Here is our target, the PTS sugar transporter subunit IIA from Streptococcus pneumoniae: MQVSSYVQSSKINKFENNVFRQYFSKENFLICTESDKVNLLEKMVEGLSVGESNEFEQSLLYGIKQREELSSVVFSEKIAVPHPIQPFGTEGKVSVAICKDSLLWDNQSSHVQLVFLLSPSIYGNEGLATVTKKIVSLTENDELQNQLISCNNFEDFINIFEKIK

And here is the 80-residue minibinder we started from: NKMHKRVKKAASDLESSFEKNKSLISPKLKDAIYFILMAAMLVLLGDVENPTEKQKDLYDMAEKLAKKAMRELKREVAAS

Modelled complex:
């Protein structure tokens, strides 16, 4: 096998296998110690703001609030998917929080243990659409939810998440 | 609920046509469609039996965006 052929094949496979994975990062993954939803969202949005405008944090937080005023973003007893009513980022990104002890999300809702904060952009949303499809599948699979909640680091989380169909 | 069914149909039709034709449309339209499909999936996931007026607005917005994107897709495909 020629080295150049191997390198080219490896690059193509890595790109295809990681289209959505570039939306996640260790820096935007946390084990939640917050007892307050607003504090958690502020922390998650702050992490997503790297490389964005000065207005990004306020705009994204407001967009998330606007979206929640229309309908709940709690999609199972364990999962919340905060996202804005419209895109604000220059790159699509995801922030993940695992709340081992559950976090009260709203007054009448279940306590959640997985929070996927989606920050869409006007460009490059293909991977974010893939992430959303995986989240939909996840809401229907209690075993996978429990496996993700049991993760203690990003590498374990992303390895399980990327295999969700 | 009837509005959920309309969003589901509009999004499904858009997704099917998009997957068949995405090599024929502009990068800008592709990115818009990915966002619209993402938003529609989340609206559908949050289905409620008796939606409030605000929830009805969310369904209506998702349906209208999906149908608008479908019209733009058909226009670009016809021009390709």
């Amino acid at each position: 096998m020629q080295v150049s052929s191997y390198v080219q094949s490896s690059k193509i496979n890595k790109f295809e296998n990681n289209v959505f994975r570039q939306y996640f990062s260790k820096e935007n993954f946390l084990i939640c110690t917050e007892s307050d939803k607003v504090n958690l969202l502020e922390k998650m949005v702050e992490g997503l703001s790297v490389g964005e405008s000065n207005e990004f944090e306020q705009s994204l937080l407001y967009g998330i609030k606007q979206r929640e005023e229309l309908s709940s973003v709690v999609f199972s007893e364990k999962i919340a998917v905060p996202h804005p009513i419209q895109p604000f980022g220059t790159e699509g990104k995801v922030s993940v929080a695992i709340c081992k002890d559950s976090l009260l999300w709203d007054n009448q809702s279940s306590h959640v243990q997985l929070v996927f904060l989606l920050s869409p952009s006007i460009y490059g949303n293909e991977g974010l659409a893939t992430v959303t499809k995986k989240i939909v599948s996840l809401t229907e699979n209690d075993e996978l939810q429990n496996q993700l909640i049991s993760c203690n680091n990003f590498e374990d989380f992303i390895n399980i998440f990327e295999k969700i169909k | 609920n009837k509005m959920h069914k309309r969003v589901k149909k509009a999004a499904s039709d858009l997704e099917s046509s998009f997957e068949k034709n995405k090599s024929l449309i502009s990068p800008k339209l592709k990115d818009a469609i990915y966002f619209i499909l993402m938003a529609a999936m989340l609206v559908l996931l949050g289905d409620v039996e008796n939606p409030t007026e605000k929830q009805k607005d969310l369904y209506d917005m998702a349906e209208k965006l999906a149908k608008k994107a479908m019209r733009e897709l058909k226009r670009e495909v016809a021009a390709s």

The site combined a helical stretch of the target, from Asn125 to Thr139, with nearby loops and the region around Leu70. The binder's second helix lay across most of it, while its third helix met target Leu70 and Ser71. Keep in mind that every structure and outcome here was computed, and none was measured at the bench.

## Trial 1: Met41 to tryptophan

We began with p.Met41Trp. Binder Met41, in the second helix, rested against target Thr132 and Lys133. What this variant did to predicted binding, relative to the running best, was reduce it sharply. No reliable bound arrangement emerged. Methionine is slender and flexible, and a rigid double ring may not have fitted against the target helix.

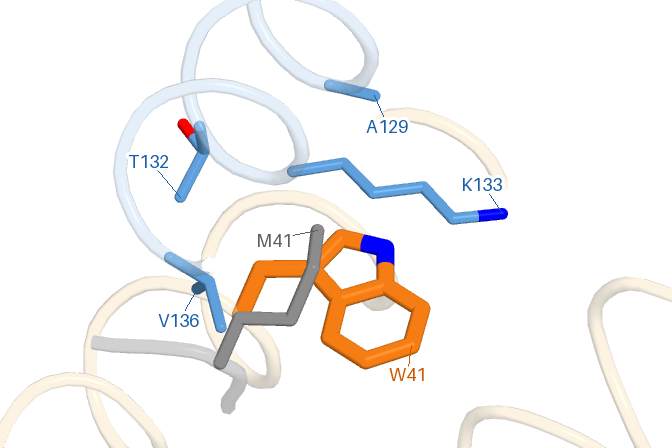
The p.Met41Trp edit beside target Ala129, Thr132, Lys133 and Val136, with the old side chain gray, the new one orange and target residues blue. The close-ups each come from a single predicted structure, whose polar contacts are dashed; only those that persist from model to model count as bonds in the text.

## Trial 2: Gln55 to leucine

Next came p.Gln55Leu, in the third helix, where the binder's glutamine touched target Ser71. Relative to the running best, the edit made the predicted interaction weaker. Leucine still reached Ser71, but a polar partner probably suits that hydroxyl better. Contacts also shifted farther away: binder Asp31, for instance, lost target Tyr123 and Gly124, so the cause may not have been purely local.

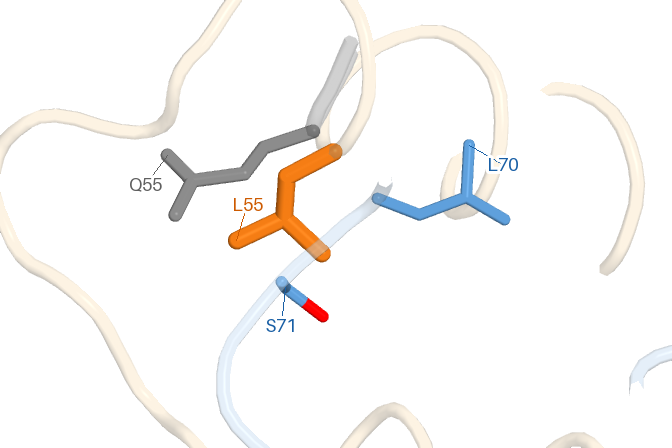
The p.Gln55Leu edit near target Leu70 and Ser71.

## Trial 3: Leu45 to valine

With p.Leu45Val we returned to the second helix, where binder Leu45 lay against target Phe75, Val136 and Thr139. In the running best, this edit seemed unfavorable to predicted binding. Valine kept Phe75 and Val136 but no longer reached Thr139. Being shorter, it probably filled this largely hydrophobic patch less well, and it is also a poorer helix former.

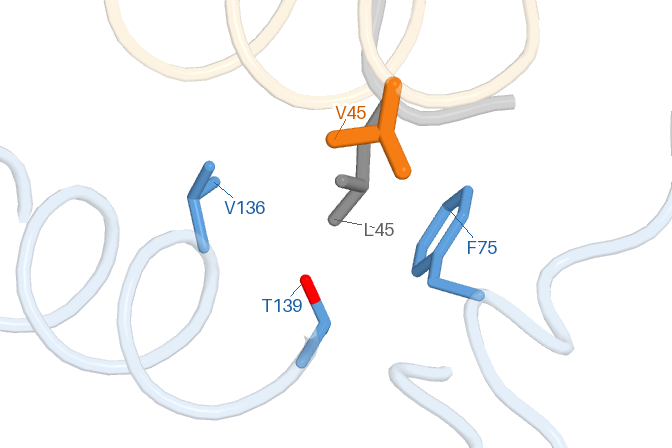
The p.Leu45Val edit with target Phe75, Val136 and Thr139.

## Trial 4: Tyr34 to lysine

Now consider p.Tyr34Lys. The binder's tyrosine, in the second helix, covered target Asn125, Glu126 and Ala129. With lysine, the binder was predicted to hold the target far less tightly, and its placement became uncertain. You might have expected a salt bridge to Glu126, but the broad ring apparently offered more than a flexible, charged chain could.

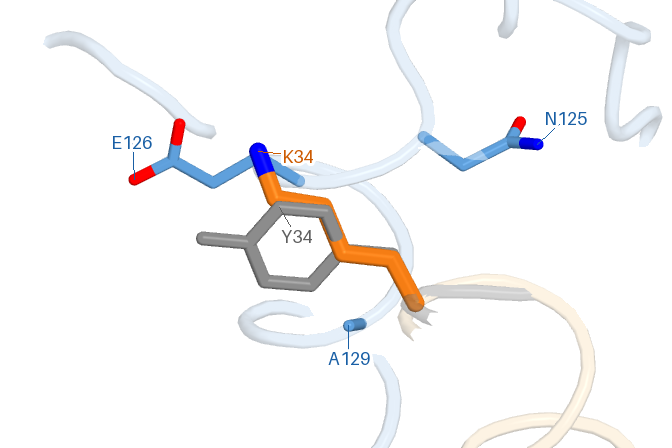
The p.Tyr34Lys variant laid onto the earlier design's pose, with target Asn125, Glu126 and Ala129.

## Trial 5: Thr52 to serine

The edit p.Thr52Ser removed a methyl group from a binder loop residue that had no consistent contact with the target. When we introduced it, we saw looser predicted binding. Serine made no lasting contact either, although binder Phe35 picked up target Gln86. The contacts did not explain this result.

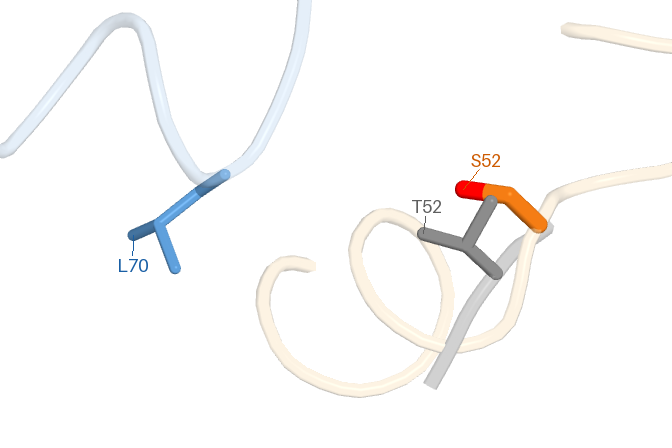
The p.Thr52Ser edit, shown with target Leu70.

## Trial 6: Leu42 to glutamine

Then came p.Leu42Gln. Binder Leu42, in the second helix, nestled among target Phe75, Val81, His83 and Thr132. Benchmarked against the running best, the variant ranked far lower for predicted binding. It had no dependable docked position. Burying an amide in this mostly nonpolar pocket would likely mean shedding water without adequate hydrogen bonds in return.

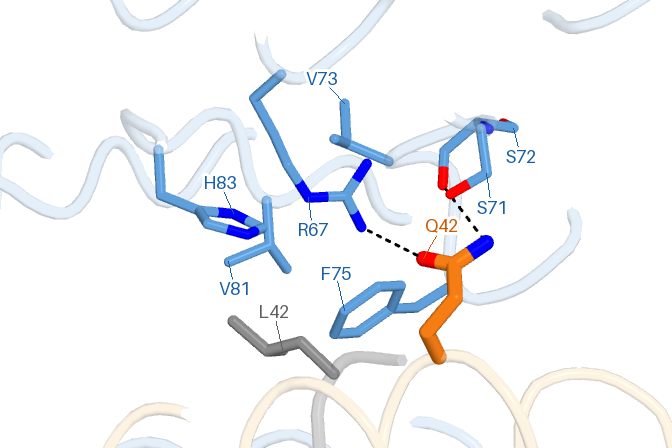
The p.Leu42Gln edit among target residues including Phe75, Val81 and His83.

## Trial 7: Leu45 to glutamine

In p.Leu45Gln, the same substitution went to the binder leucine facing target Phe75, Val136 and Thr139. What it did to predicted binding was cut it steeply. Glutamine touched Phe75 and Val136 but not Thr139, and binder Asp31 lost its hydrogen bond to the backbone of target Gly124. Valine had kept the same local partners at a smaller cost, which suggested that polarity was the added problem.

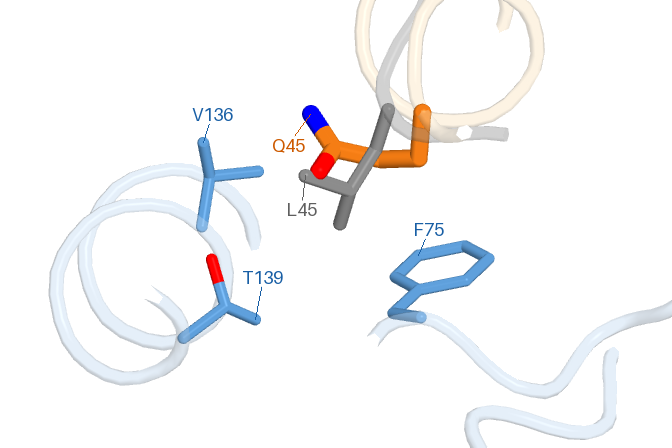
The p.Leu45Gln edit facing target Phe75, Val136 and Thr139.

## Trial 8: Met41 to tyrosine

The edit p.Met41Tyr replaced the binder methionine lying on target Thr132 and Lys133. Relative to the running best, it made the modelled interaction much weaker. Tyrosine kept both partners, but neighboring binder Leu42 lost touch with target Phe75. Perhaps the ring's bulk disturbed how the helix was seated.

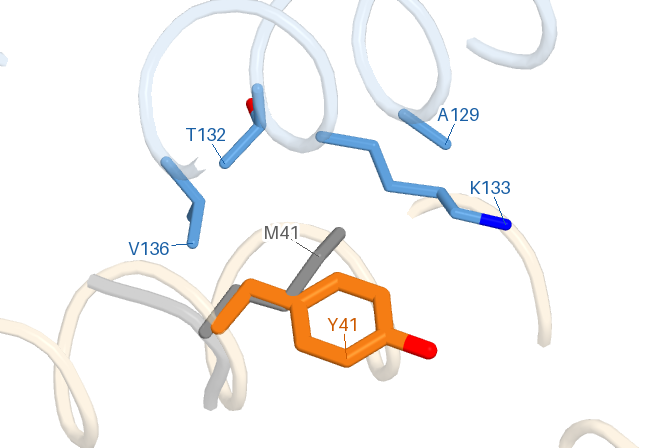
The p.Met41Tyr edit alongside target Ala129, Thr132, Lys133 and Val136.

## Trial 9: Leu42 to histidine

Next, p.Leu42His put an imidazole where the binder's leucine met target Phe75, Val81, His83 and Thr132. In the running best, it seemed strongly unfavorable to computed binding. The prediction gave no trustworthy complex. Like glutamine, histidine presumably brought polar atoms into a pocket better suited to hydrocarbon.

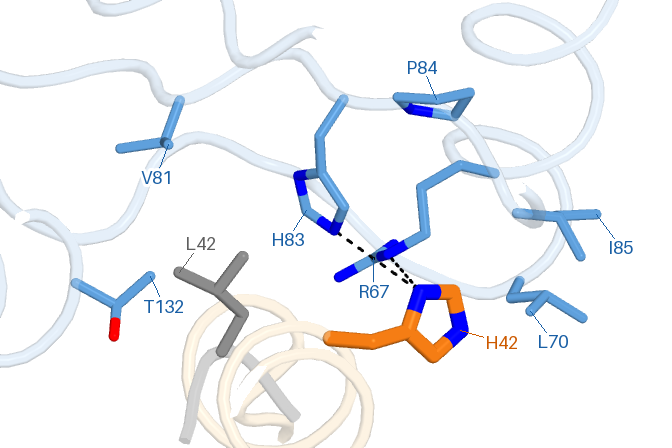
The p.Leu42His edit near target residues including Val81, His83 and Thr132.

## Trial 10: Met41 to phenylalanine

With p.Met41Phe, a purely nonpolar ring replaced the binder methionine against target Thr132 and Lys133. The binder was predicted to grip the target far less tightly, and it found no convincing placement. Since tryptophan, tyrosine and phenylalanine all fared poorly, ring bulk and rigidity were likelier causes than polarity.

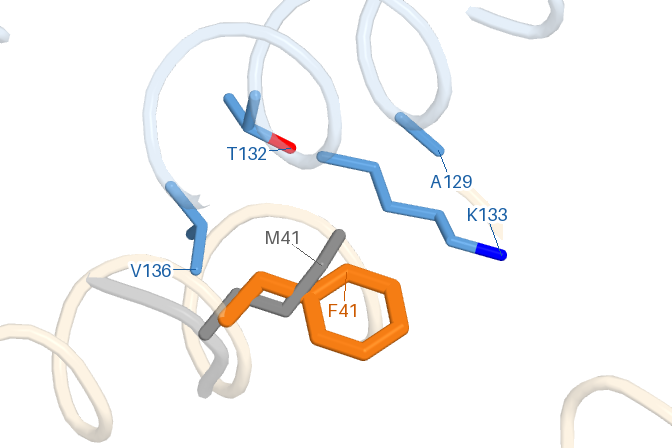
The p.Met41Phe edit next to target Ala129, Thr132, Lys133 and Val136.

## Trial 11: Phe35 to histidine

We turned to p.Phe35His in the second helix, where the binder's phenylalanine leaned on target Pro87 and Pro120. When we introduced it, we saw tighter predicted binding, and this variant became the running best. Histidine retained both prolines and added target Gln86, while binder Leu45 lost target Thr139. A smaller, more polar ring may have suited these loops, which offer backbone groups and a glutamine as well as prolines.

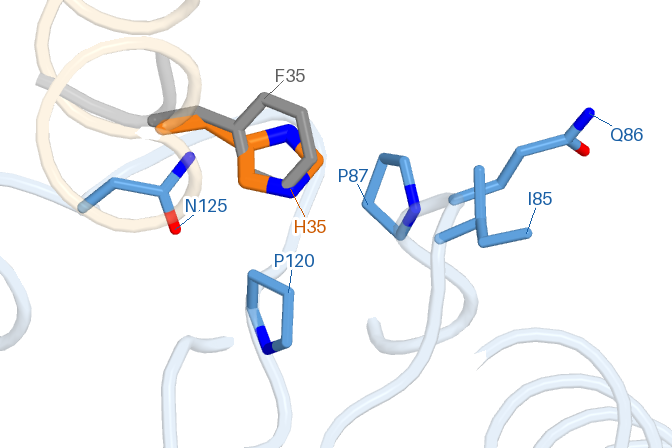
The p.Phe35His edit with target Ile85, Gln86, Pro87, Pro120 and Asn125.

## Trial 12: Leu45 to tyrosine

With His35 carried forward, we came to p.Leu45Tyr. Binder Leu45 now touched target Phe75 and Val136. Benchmarked against the running best, the variant ranked much lower for predicted binding. Its position on the target could not be established. Tyrosine was probably too large or too polar; together with valine and glutamine, it pointed to a patch that preferred leucine's size and greasiness.

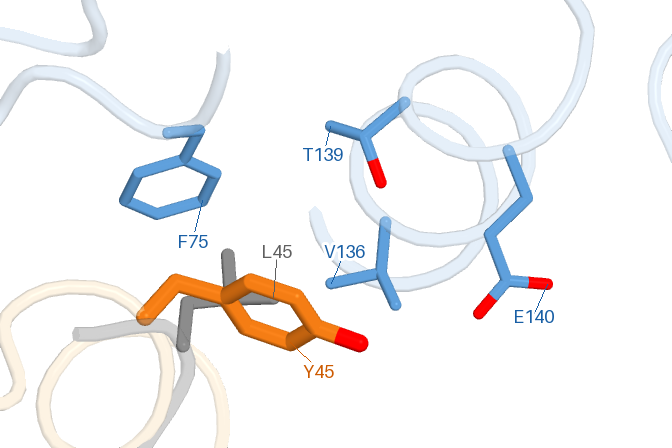
The p.Leu45Tyr edit by target Phe75, Val136, Thr139 and Glu140.

## Trial 13: Asp31 to asparagine

The edit p.Asp31Asn removed a charge from the second helix. Binder Asp31 sat against target Tyr123 and hydrogen-bonded to the backbone of Gly124 and Asn125. What the variant did to predicted binding was reduce it greatly.

Asparagine touched Tyr123 and Gly124 and bonded to the Tyr123 backbone, but the original hydrogen bonds were gone, as was one between binder Gln55 and target Ser71. Asn125 begins a target helix, and backbone NH groups at such sites welcome a carboxylate. A neutral amide was probably a poor substitute.

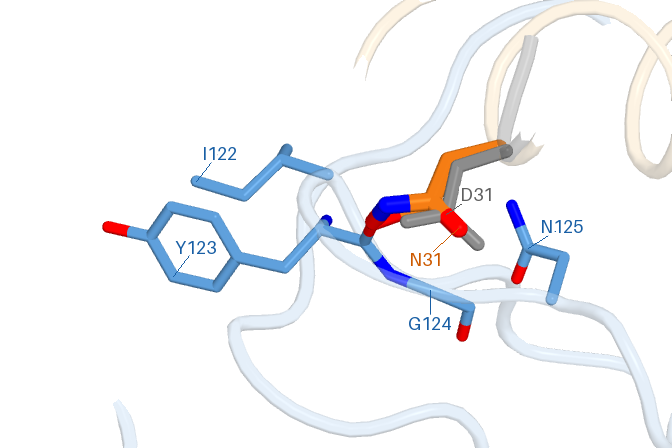
The p.Asp31Asn edit at target Ile122, Tyr123, Gly124 and Asn125.

## Trial 14: Met41 to tryptophan, with His35

Here p.Met41Trp was tried in the His35 background, where binder Met41 contacted target Ala129, Thr132 and Lys133. Relative to the running best, it made the predicted interaction far weaker. Again no credible complex formed, suggesting that the change at position 35 had made no room for a ring here.

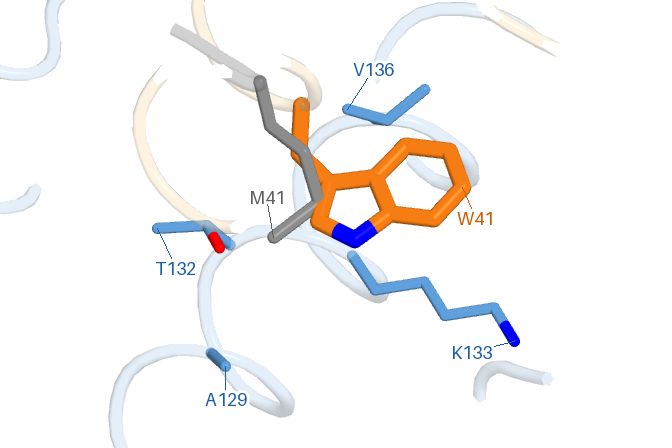
The p.Met41Trp edit with target Ala129, Thr132, Lys133 and Val136.

## Trial 15: Leu42 to glutamate

In p.Leu42Glu, an acid replaced the binder leucine enclosed by target Phe75, Val81, His83 and Thr132. In the running best, it seemed highly unfavorable to modelled binding. The binder had no well-defined position. Burying a charge is costly, and glutamate joined glutamine and histidine in suggesting that this pocket needed a nonpolar occupant.

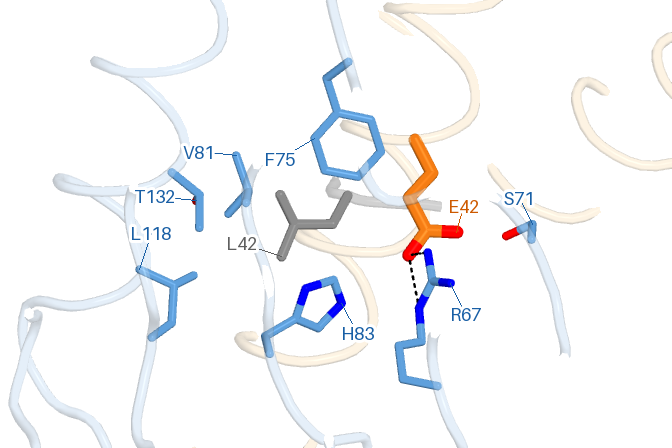
The p.Leu42Glu edit amid target residues including Phe75, Val81, His83, Leu118 and Thr132.

## Trial 16: Ala39 to glutamine

Now take p.Ala39Gln, in the second helix, where the binder's alanine made no persistent contact with the target. With this edit, the binder was predicted to bind far more tightly, and the variant became the running best.

Glutamine lay against target Ile85 and hydrogen-bonded to the backbone of Pro84 and Ile85. Its length and amide tip apparently let it use a loop edge that alanine could not reach. Elsewhere, binder Tyr34 gained a hydrogen bond to target Glu126, Asp31 adjusted its bonding to target Asn125, and His35 left target Gln86 and Pro87.

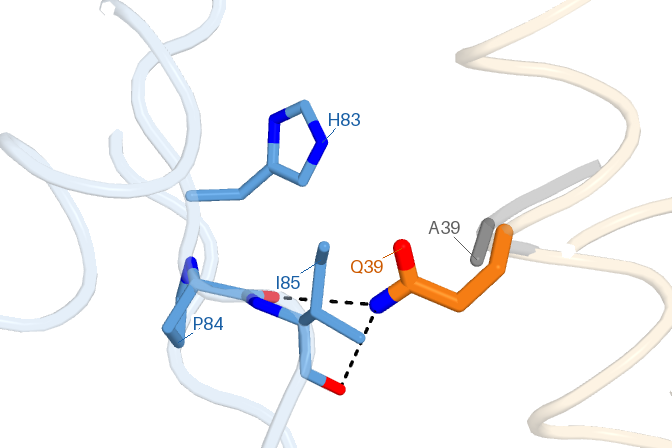
The p.Ala39Gln edit beside target His83, Pro84 and Ile85.

## What this target wanted

The best design overall carried p.Phe35His/p.Ala39Gln, and it was predicted to bind far better than the start, with a confidently modelled interface.

Here is its sequence: NKMHKRVKKAASDLESSFEKNKSLISPKLKDAIYHILMQAMLVLLGDVENPTEKQKDLYDMAEKLAKKAMRELKREVAAS

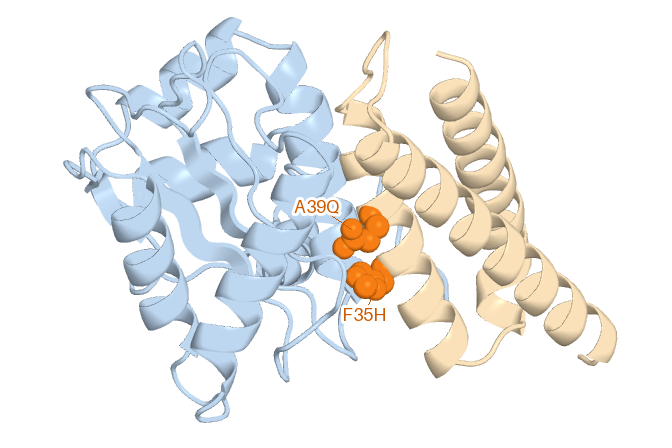
The whole final complex, with the target pale blue, the binder pale orange and side chains that differ from the start as orange spheres.

So what should you take away? The predictions favored a nonpolar core on the binder's second helix: leucine at 42 in the pocket by target Val81, His83, Leu118 and Thr132, leucine at 45 against Phe75 and Val136, and flexible methionine at 41 along Ala129, Thr132 and Lys133. Binder Met38 belonged to that core, and binder Glu15 formed a salt bridge with target Lys133, but neither was tested.

Around the core, they favored well-placed polar groups: aspartate at 31 for the backbone of target Gly124 and Asn125, tyrosine at 34 over Asn125, Glu126 and Ala129, and glutamine at 55 for Ser71. Histidine at 35 and glutamine at 39 both ended up hydrogen-bonded to the backbone of the target loop at Ile85.

They disfavored aromatic rings at binder position 41, polar or charged groups at 42, and smaller, bulkier or polar replacements at 45, along with removing the charge at 31, the ring at 34 or the amide at 55. The predicted gains came from keeping the hydrophobic core and offering polar partners to the target loop beside it.